Mutating a minibinder against a sigma-70 family sigma factor

The target is a sigma-70 family RNA polymerase sigma factor from Oscillospiraceae, possibly just one domain of it.

Target sequence: MNITRERVDSLLKGYRKERPTLTVLLEQELSKEMPSRSTAETLDKELSLYSALVESVMKLNSHDRPVVLFHYFSEEHISISDTAAHFDIDPSTVCRILARAKKSLALIMNRNEGT

Starting binder: MKAEERLDKLFEEAEKYIEKLKELAEDDEEKKKRYDKAKKVFDEFVSTRESIEEKYKEIEEEGEKLVIIDAAELAFERLVLRIFRAIFEKKEEE

All structures and binding outcomes here are computed predictions, with no affinity measurements behind them.

With Ala71Val and Arg78Glu in the starting binder, the first design may well bind the target less avidly. Binder position 71, on helix 3, only grazes target Val54 as either residue. Arg78, on the same helix, lies against target Leu47, Ser48 and Ser51 and hydrogen bonds to both serines. Glutamate keeps the hydrogen bonds, but loses the packing and brings a negative charge near target Asp44. That repulsion is a plausible cause, though the mutations are not tested separately. The starting binder remains the running best.

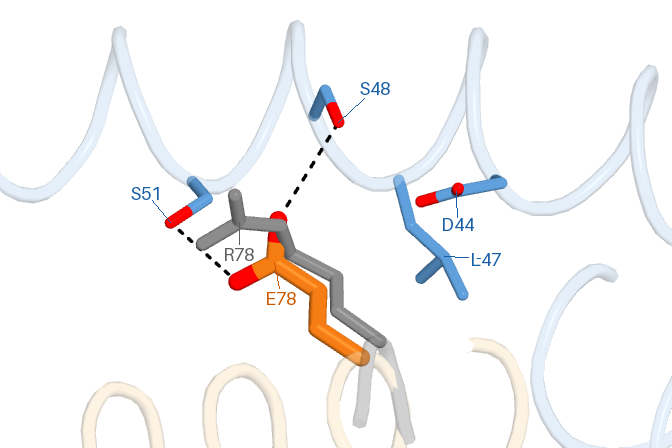
Arg78Glu with target Asp44, Leu47, Ser48 and Ser51, showing the old side chain in gray, the new one in orange and the target's residues in blue. These views use one predicted model apiece and draw its polar contacts as dashes; the description keeps to bonds found in a majority of the models.

Grafting Glu77Asp and Phe88Thr onto the running best leaves its predicted grip about unchanged. The shorter Asp77 keeps the salt bridge to target Arg19, the hydrogen bond to Thr23 and the contact with Leu26, although it no longer packs against Thr23. At the end of helix 3, Thr88 gives up the phenylalanine's contact with target Met34 but still touches and hydrogen bonds to Arg37. Both replacements preserve much of the original chemistry, which may explain the tolerance. Neither is kept.

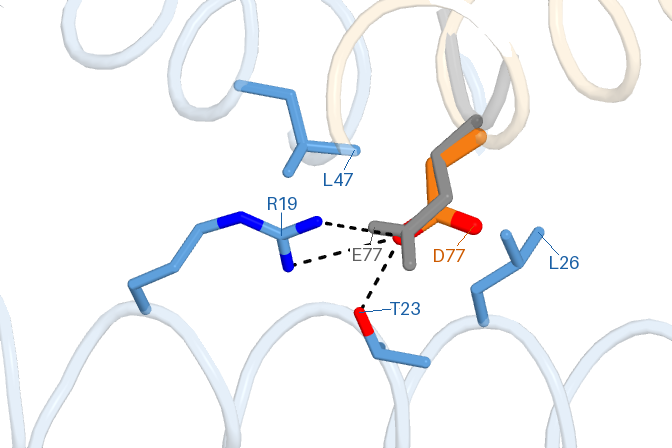
Glu77Asp with target Arg19, Thr23, Leu26 and Leu47.

For Tyr17Phe with Arg78Glu, the predicted binding verdict is much worse. Tyr17, on binder helix 1, normally rests on target Leu30, and the mutation removes only its hydroxyl. The variant cannot be placed reliably on the target, so there are no new contacts to read. Both designs containing Glu78 do poorly, which casts suspicion on an acid near target Asp44 but does not explain why this pair fares so much worse. It is discarded.

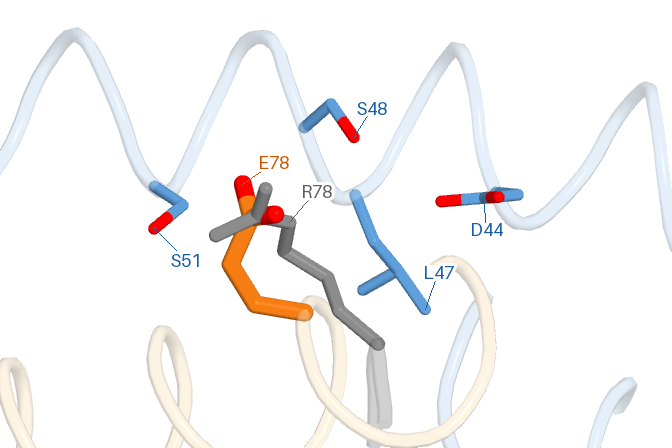
Arg78Glu laid onto the earlier design's pose, with target Asp44, Leu47, Ser48 and Ser51.

The Gly63Leu variant is predicted to have lower affinity. Binder Gly63, on helix 3, hardly reaches target Leu69, whereas leucine packs against both Leu69 and Phe73. Binder Val67 also reaches target Phe73, and binder Glu73 gains a salt bridge to Arg19. Against that, binder Glu64 stops packing on target Arg65 and binder Phe88 on Arg37. The bulkier residue may disturb how the helix sits, but the contacts give no clear explanation. Gly63 stays.

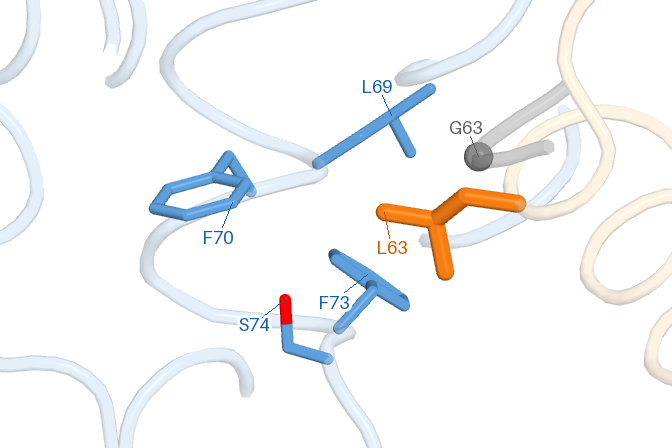
Gly63Leu with target Leu69, Phe70, Phe73 and Ser74.

With Val67Leu, the binder likely ranks alongside the running best. Binder Val67, on helix 3, sits on target Met58 and Leu69, and the longer leucine extends to Val54 and Val57 as well. This hydrophobic patch seems to have room for it. Farther along the helix, however, binder Phe88 loses its packing and backbone hydrogen bond with target Arg37, perhaps offsetting the gain. The mutation is not adopted on its own.

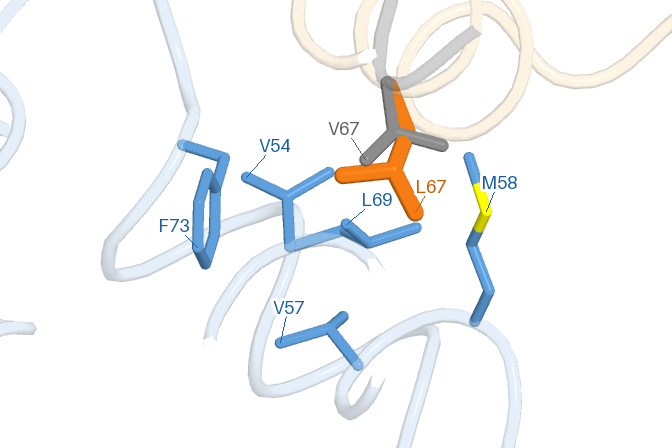
Val67Leu with target Val54, Val57, Met58, Leu69 and Phe73.

The predicted effect of Leu74Asp on binding is a large reduction. Binder Leu74 occupies the middle of helix 3's binding face, nestled among target Arg19, Tyr50, Ser51 and Val54. With aspartate, no dependable bound structure emerges. An acid near Arg19 might look attractive, but it probably cannot make up for losing leucine's nonpolar surface and stripping water from a charged group. Leu74 stays.

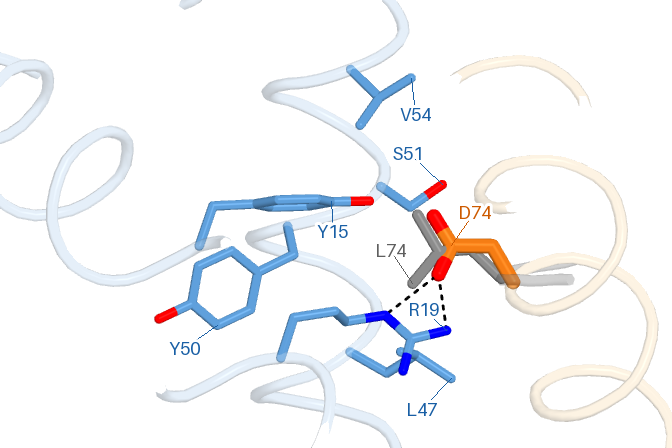
Leu74Asp with target Tyr15, Arg19, Leu47, Tyr50, Ser51 and Val54.

With Lys20Gln and Val67Gln, the binder is expected to bind far less avidly. Lys20, on helix 1, hydrogen bonds to the backbone of target Lys32, while Gln20 merely brushes Leu30 and Ser31. Gln67 still lies against target Met58 and Leu69, but it puts a polar amide on a patch that accepts valine and leucine. Either the lost hydrogen bond or that mismatch could be responsible, and both mutations are dropped.

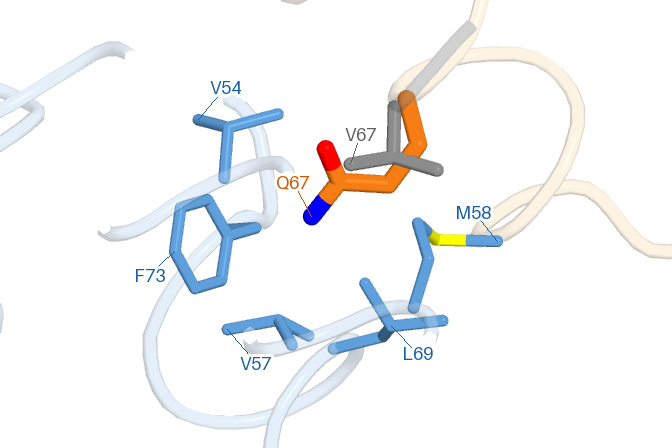
Val67Gln with target Val54, Val57, Met58, Leu69 and Phe73.

Introducing Ile83Thr leaves the modelled grip on the target much as it was. Binder position 83 is on helix 3 but makes no lasting target contact as either residue, which probably explains why a more polar side chain is tolerated. Contacts shuffle elsewhere: binder Val80 picks up target Leu30 as Tyr17 lets go of it, and binder Glu64 stops packing on Arg65. Such changes can evidently accompany a neutral result. The running best is unchanged.

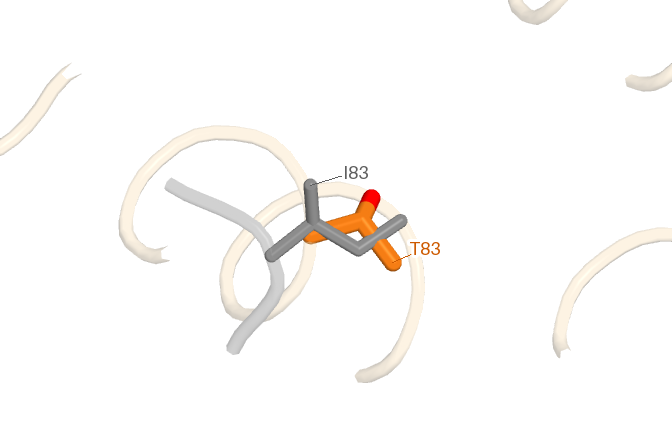
Ile83Thr, with no target residue close enough to be drawn.

For Asp70Leu, the computed binding verdict is far worse. Binder Asp70, on helix 3, both touches and hydrogen bonds to target Tyr15. Leucine packs against Tyr15, Met58 and Phe73, but cannot supply that bond. The whole binder shifts, with its Tyr17 leaving target Leu30 and its Glu64 no longer packing on Arg65 or Leu69. Asp70 may therefore help hold the binder in register, a job that extra hydrophobic contact does not replace. It is retained.

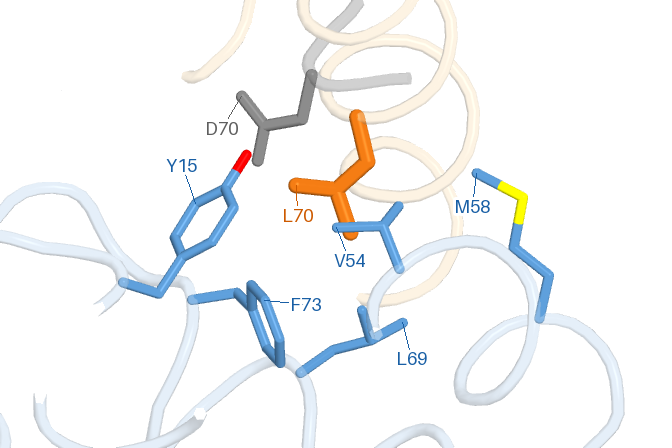
Asp70Leu with target Tyr15, Val54, Met58, Leu69 and Phe73.

The variant combining Val67Leu and Arg78Val is predicted to have higher affinity. Leu67 now covers target Val54, Val57, Met58, Leu69 and Phe73. Val78 keeps the packing against target Leu47 and Ser48 while giving up arginine's hydrogen bonds to the serines, and binder Glu77 loses its salt bridge to Arg19. A compact nonpolar group may suit the surface by Leu47 without needing those bonds. Since Val67Leu alone is neutral, the gain seems to need Val78, either by itself or in partnership with Leu67. This design becomes the running best.

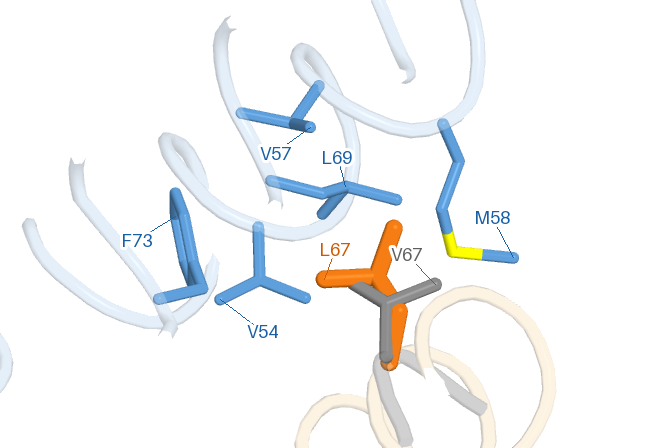
Val67Leu with target Val54, Val57, Met58, Leu69 and Phe73.

With Lys55Arg and Leu74Ile, the binder likely ranks level with the new running best. Position 55, on binder helix 2, only skims target Met58 with either basic residue. Ile74 keeps target Arg19, Tyr50 and Ser51 and trades Val54 for Leu47, while binder Val78 slips off Ser48. Set beside the aspartate result, this suggests that hydrophobic character matters more at position 74 than exact branching. Neither mutation is carried forward.

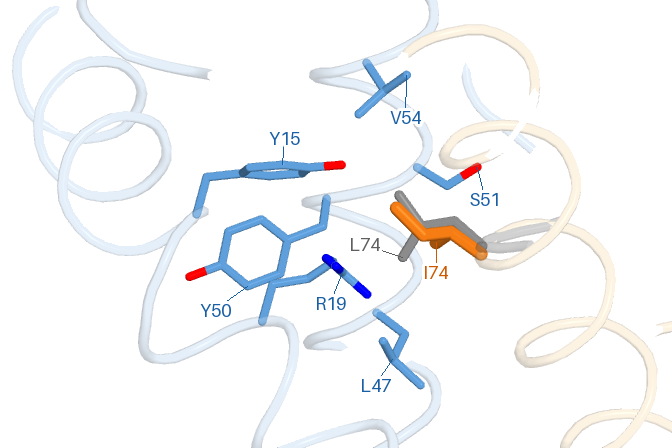
Leu74Ile with target Tyr15, Arg19, Leu47, Tyr50, Ser51 and Val54.

The computed effect of Glu64Asp with Glu73Asn is a reduction in binding. Both are on helix 3. Asp64 preserves the salt bridge to target Arg65, but the shorter side chain no longer packs against Arg65 or Leu69. Binder position 73 remains at the fringe of target Arg19. Elsewhere, binder Lys20 loses its hydrogen bond to the Lys32 backbone, although Glu77 regains its salt bridge. Glutamate's extra reach at position 64 may matter, but removing the charge at 73 could also contribute. Both are left out.

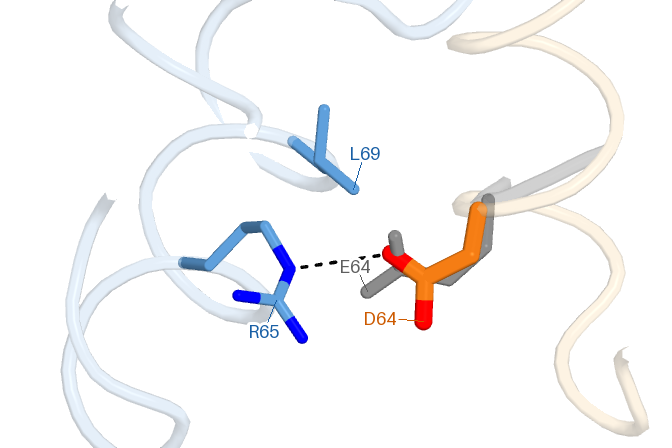
Glu64Asp with target Arg65 and Leu69.

With Glu64Met and Leu81Lys, the binder may well bind much less avidly. Methionine cannot form Glu64's salt bridge to target Arg65. Lysine puts a charge where Leu81, on helix 3, fits among target Leu26, Ala40, Leu43 and Asp44, a largely nonpolar site despite the acid. The modelling settles on no trustworthy pose. Both changes are chemically plausible causes, so the blame cannot be divided, and neither is kept.

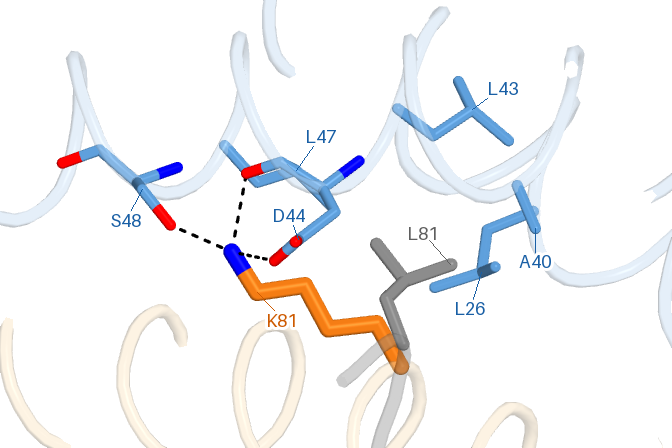
Leu81Lys with target Leu26, Ala40, Leu43, Asp44, Leu47 and Ser48.

Grafting Val80Ile onto the running best improves its predicted grip. This helix 3 position makes only glancing contact with target Leu30, before and after. The differences appear nearby, where binder Glu77 recovers its salt bridge to target Arg19 and binder Arg82 packs against Asp44. The larger side chain may help seat the helix, but both contacts also appear in the weaker Glu64Asp and Glu73Asn design, so they do not fully explain the gain. Ile80 joins Leu67 and Val78 in the running best.

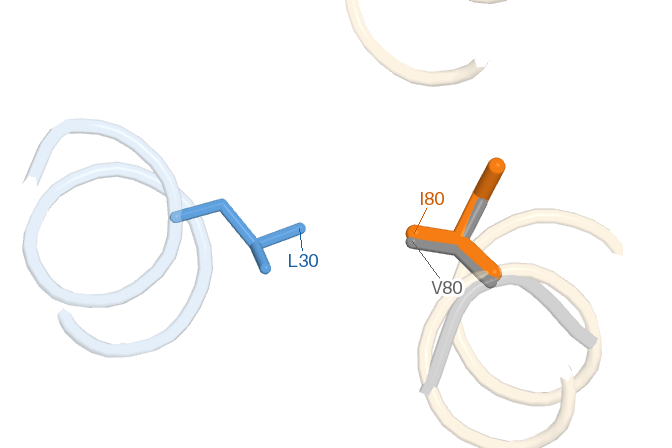
Val80Ile with target Leu30.

For Ala75Arg, the predicted binding verdict is steady. On binder helix 3, alanine and arginine alike make scant contact with target Ser51, so the long charged side chain presumably has room at the edge of the interface. Binder Glu77 gains contact with target Leu47 while Leu24 loses Pro35 and Leu81 loses Ala40, among other shifts with no clear net benefit. Ala75 stays.

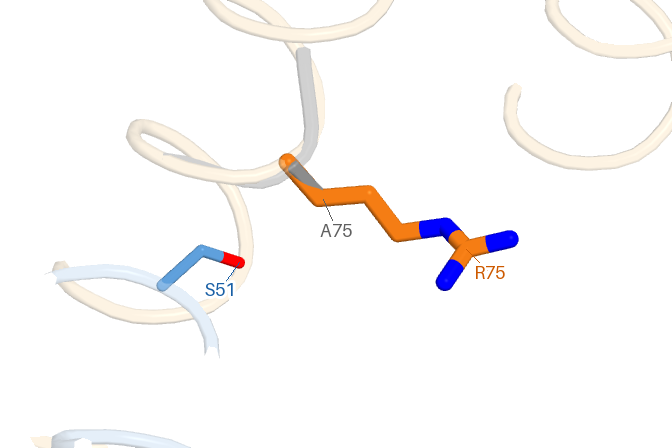
Ala75Arg with target Ser51.

The variant carrying Leu24Ala and Val78Lys is predicted to have sharply lower affinity. Shortening Leu24, on helix 1, removes its contact with target Pro35. Lys78 loses valine's packing against target Leu47 and Ser48 and only brushes Ser48 and Ser51. One turn away, binder Arg82 loses both its salt bridge to target Asp44 and its hydrogen bond to Ser48. Positive charge at 78 is unlikely to be the whole story, since arginine packs there in the starting binder. Poor fit and a disrupted Arg82 may matter more, though Leu24Ala could share the blame. Both are rejected.

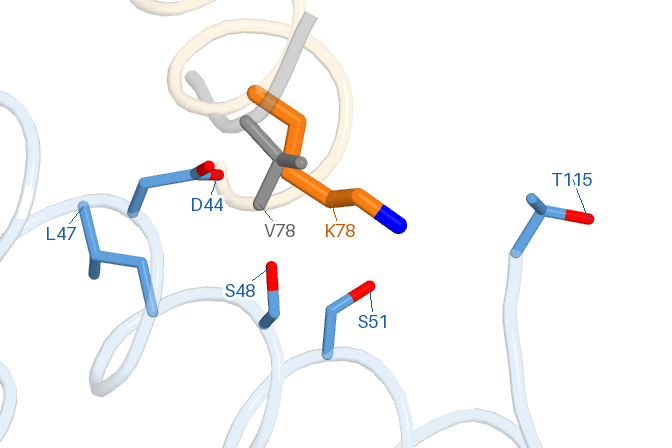
Val78Lys with target Asp44, Leu47, Ser48, Ser51 and Thr115.

The best design overall carries Val67Leu, Arg78Val and Val80Ile. It is predicted to bind better than the starting binder, and its interface is modelled with confidence.

Final binder: MKAEERLDKLFEEAEKYIEKLKELAEDDEEKKKRYDKAKKVFDEFVSTRESIEEKYKEIEEEGEKLLIIDAAELAFEVLILRIFRAIFEKKEEE

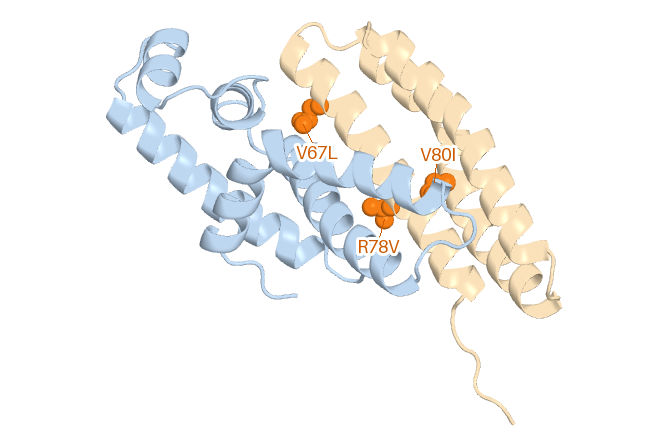
The whole final complex, with the target in pale blue, the binder in pale orange and the side chains that differ from the start as orange spheres.

The predictions favor a binder that lays a hydrophobic stripe along helix 3. That means leucine at 67 against the target's Met58 and Leu69 patch, leucine or isoleucine at 74 by Tyr50, valine at 78 on Leu47, and leucine at 81 between Leu26 and Leu43. Isoleucine is preferred to valine at 80, and binder Phe84 continues the stripe over target Pro35 and Ala40.

Around that stripe, the models favor well-placed polar partners: binder Glu64 for target Arg65, Asp70 for Tyr15, an acid at 77 for Arg19 and Thr23, and Arg82 and Arg85 for Asp44. Helix 1 adds Tyr17, Lys20 and Leu24 along the target's stretch from Leu30 to Pro35. Binder positions 55, 75, 83 and 88 appear more forgiving.

The predictions argue most directly against aspartate at binder position 74 and leucine at 63 or 70, even though those leucines make new contacts. Glutamine at 67, glutamate or lysine at 78, lysine at 81 and replacing Glu64 also look best avoided, with less certainty because each is tried only alongside another mutation.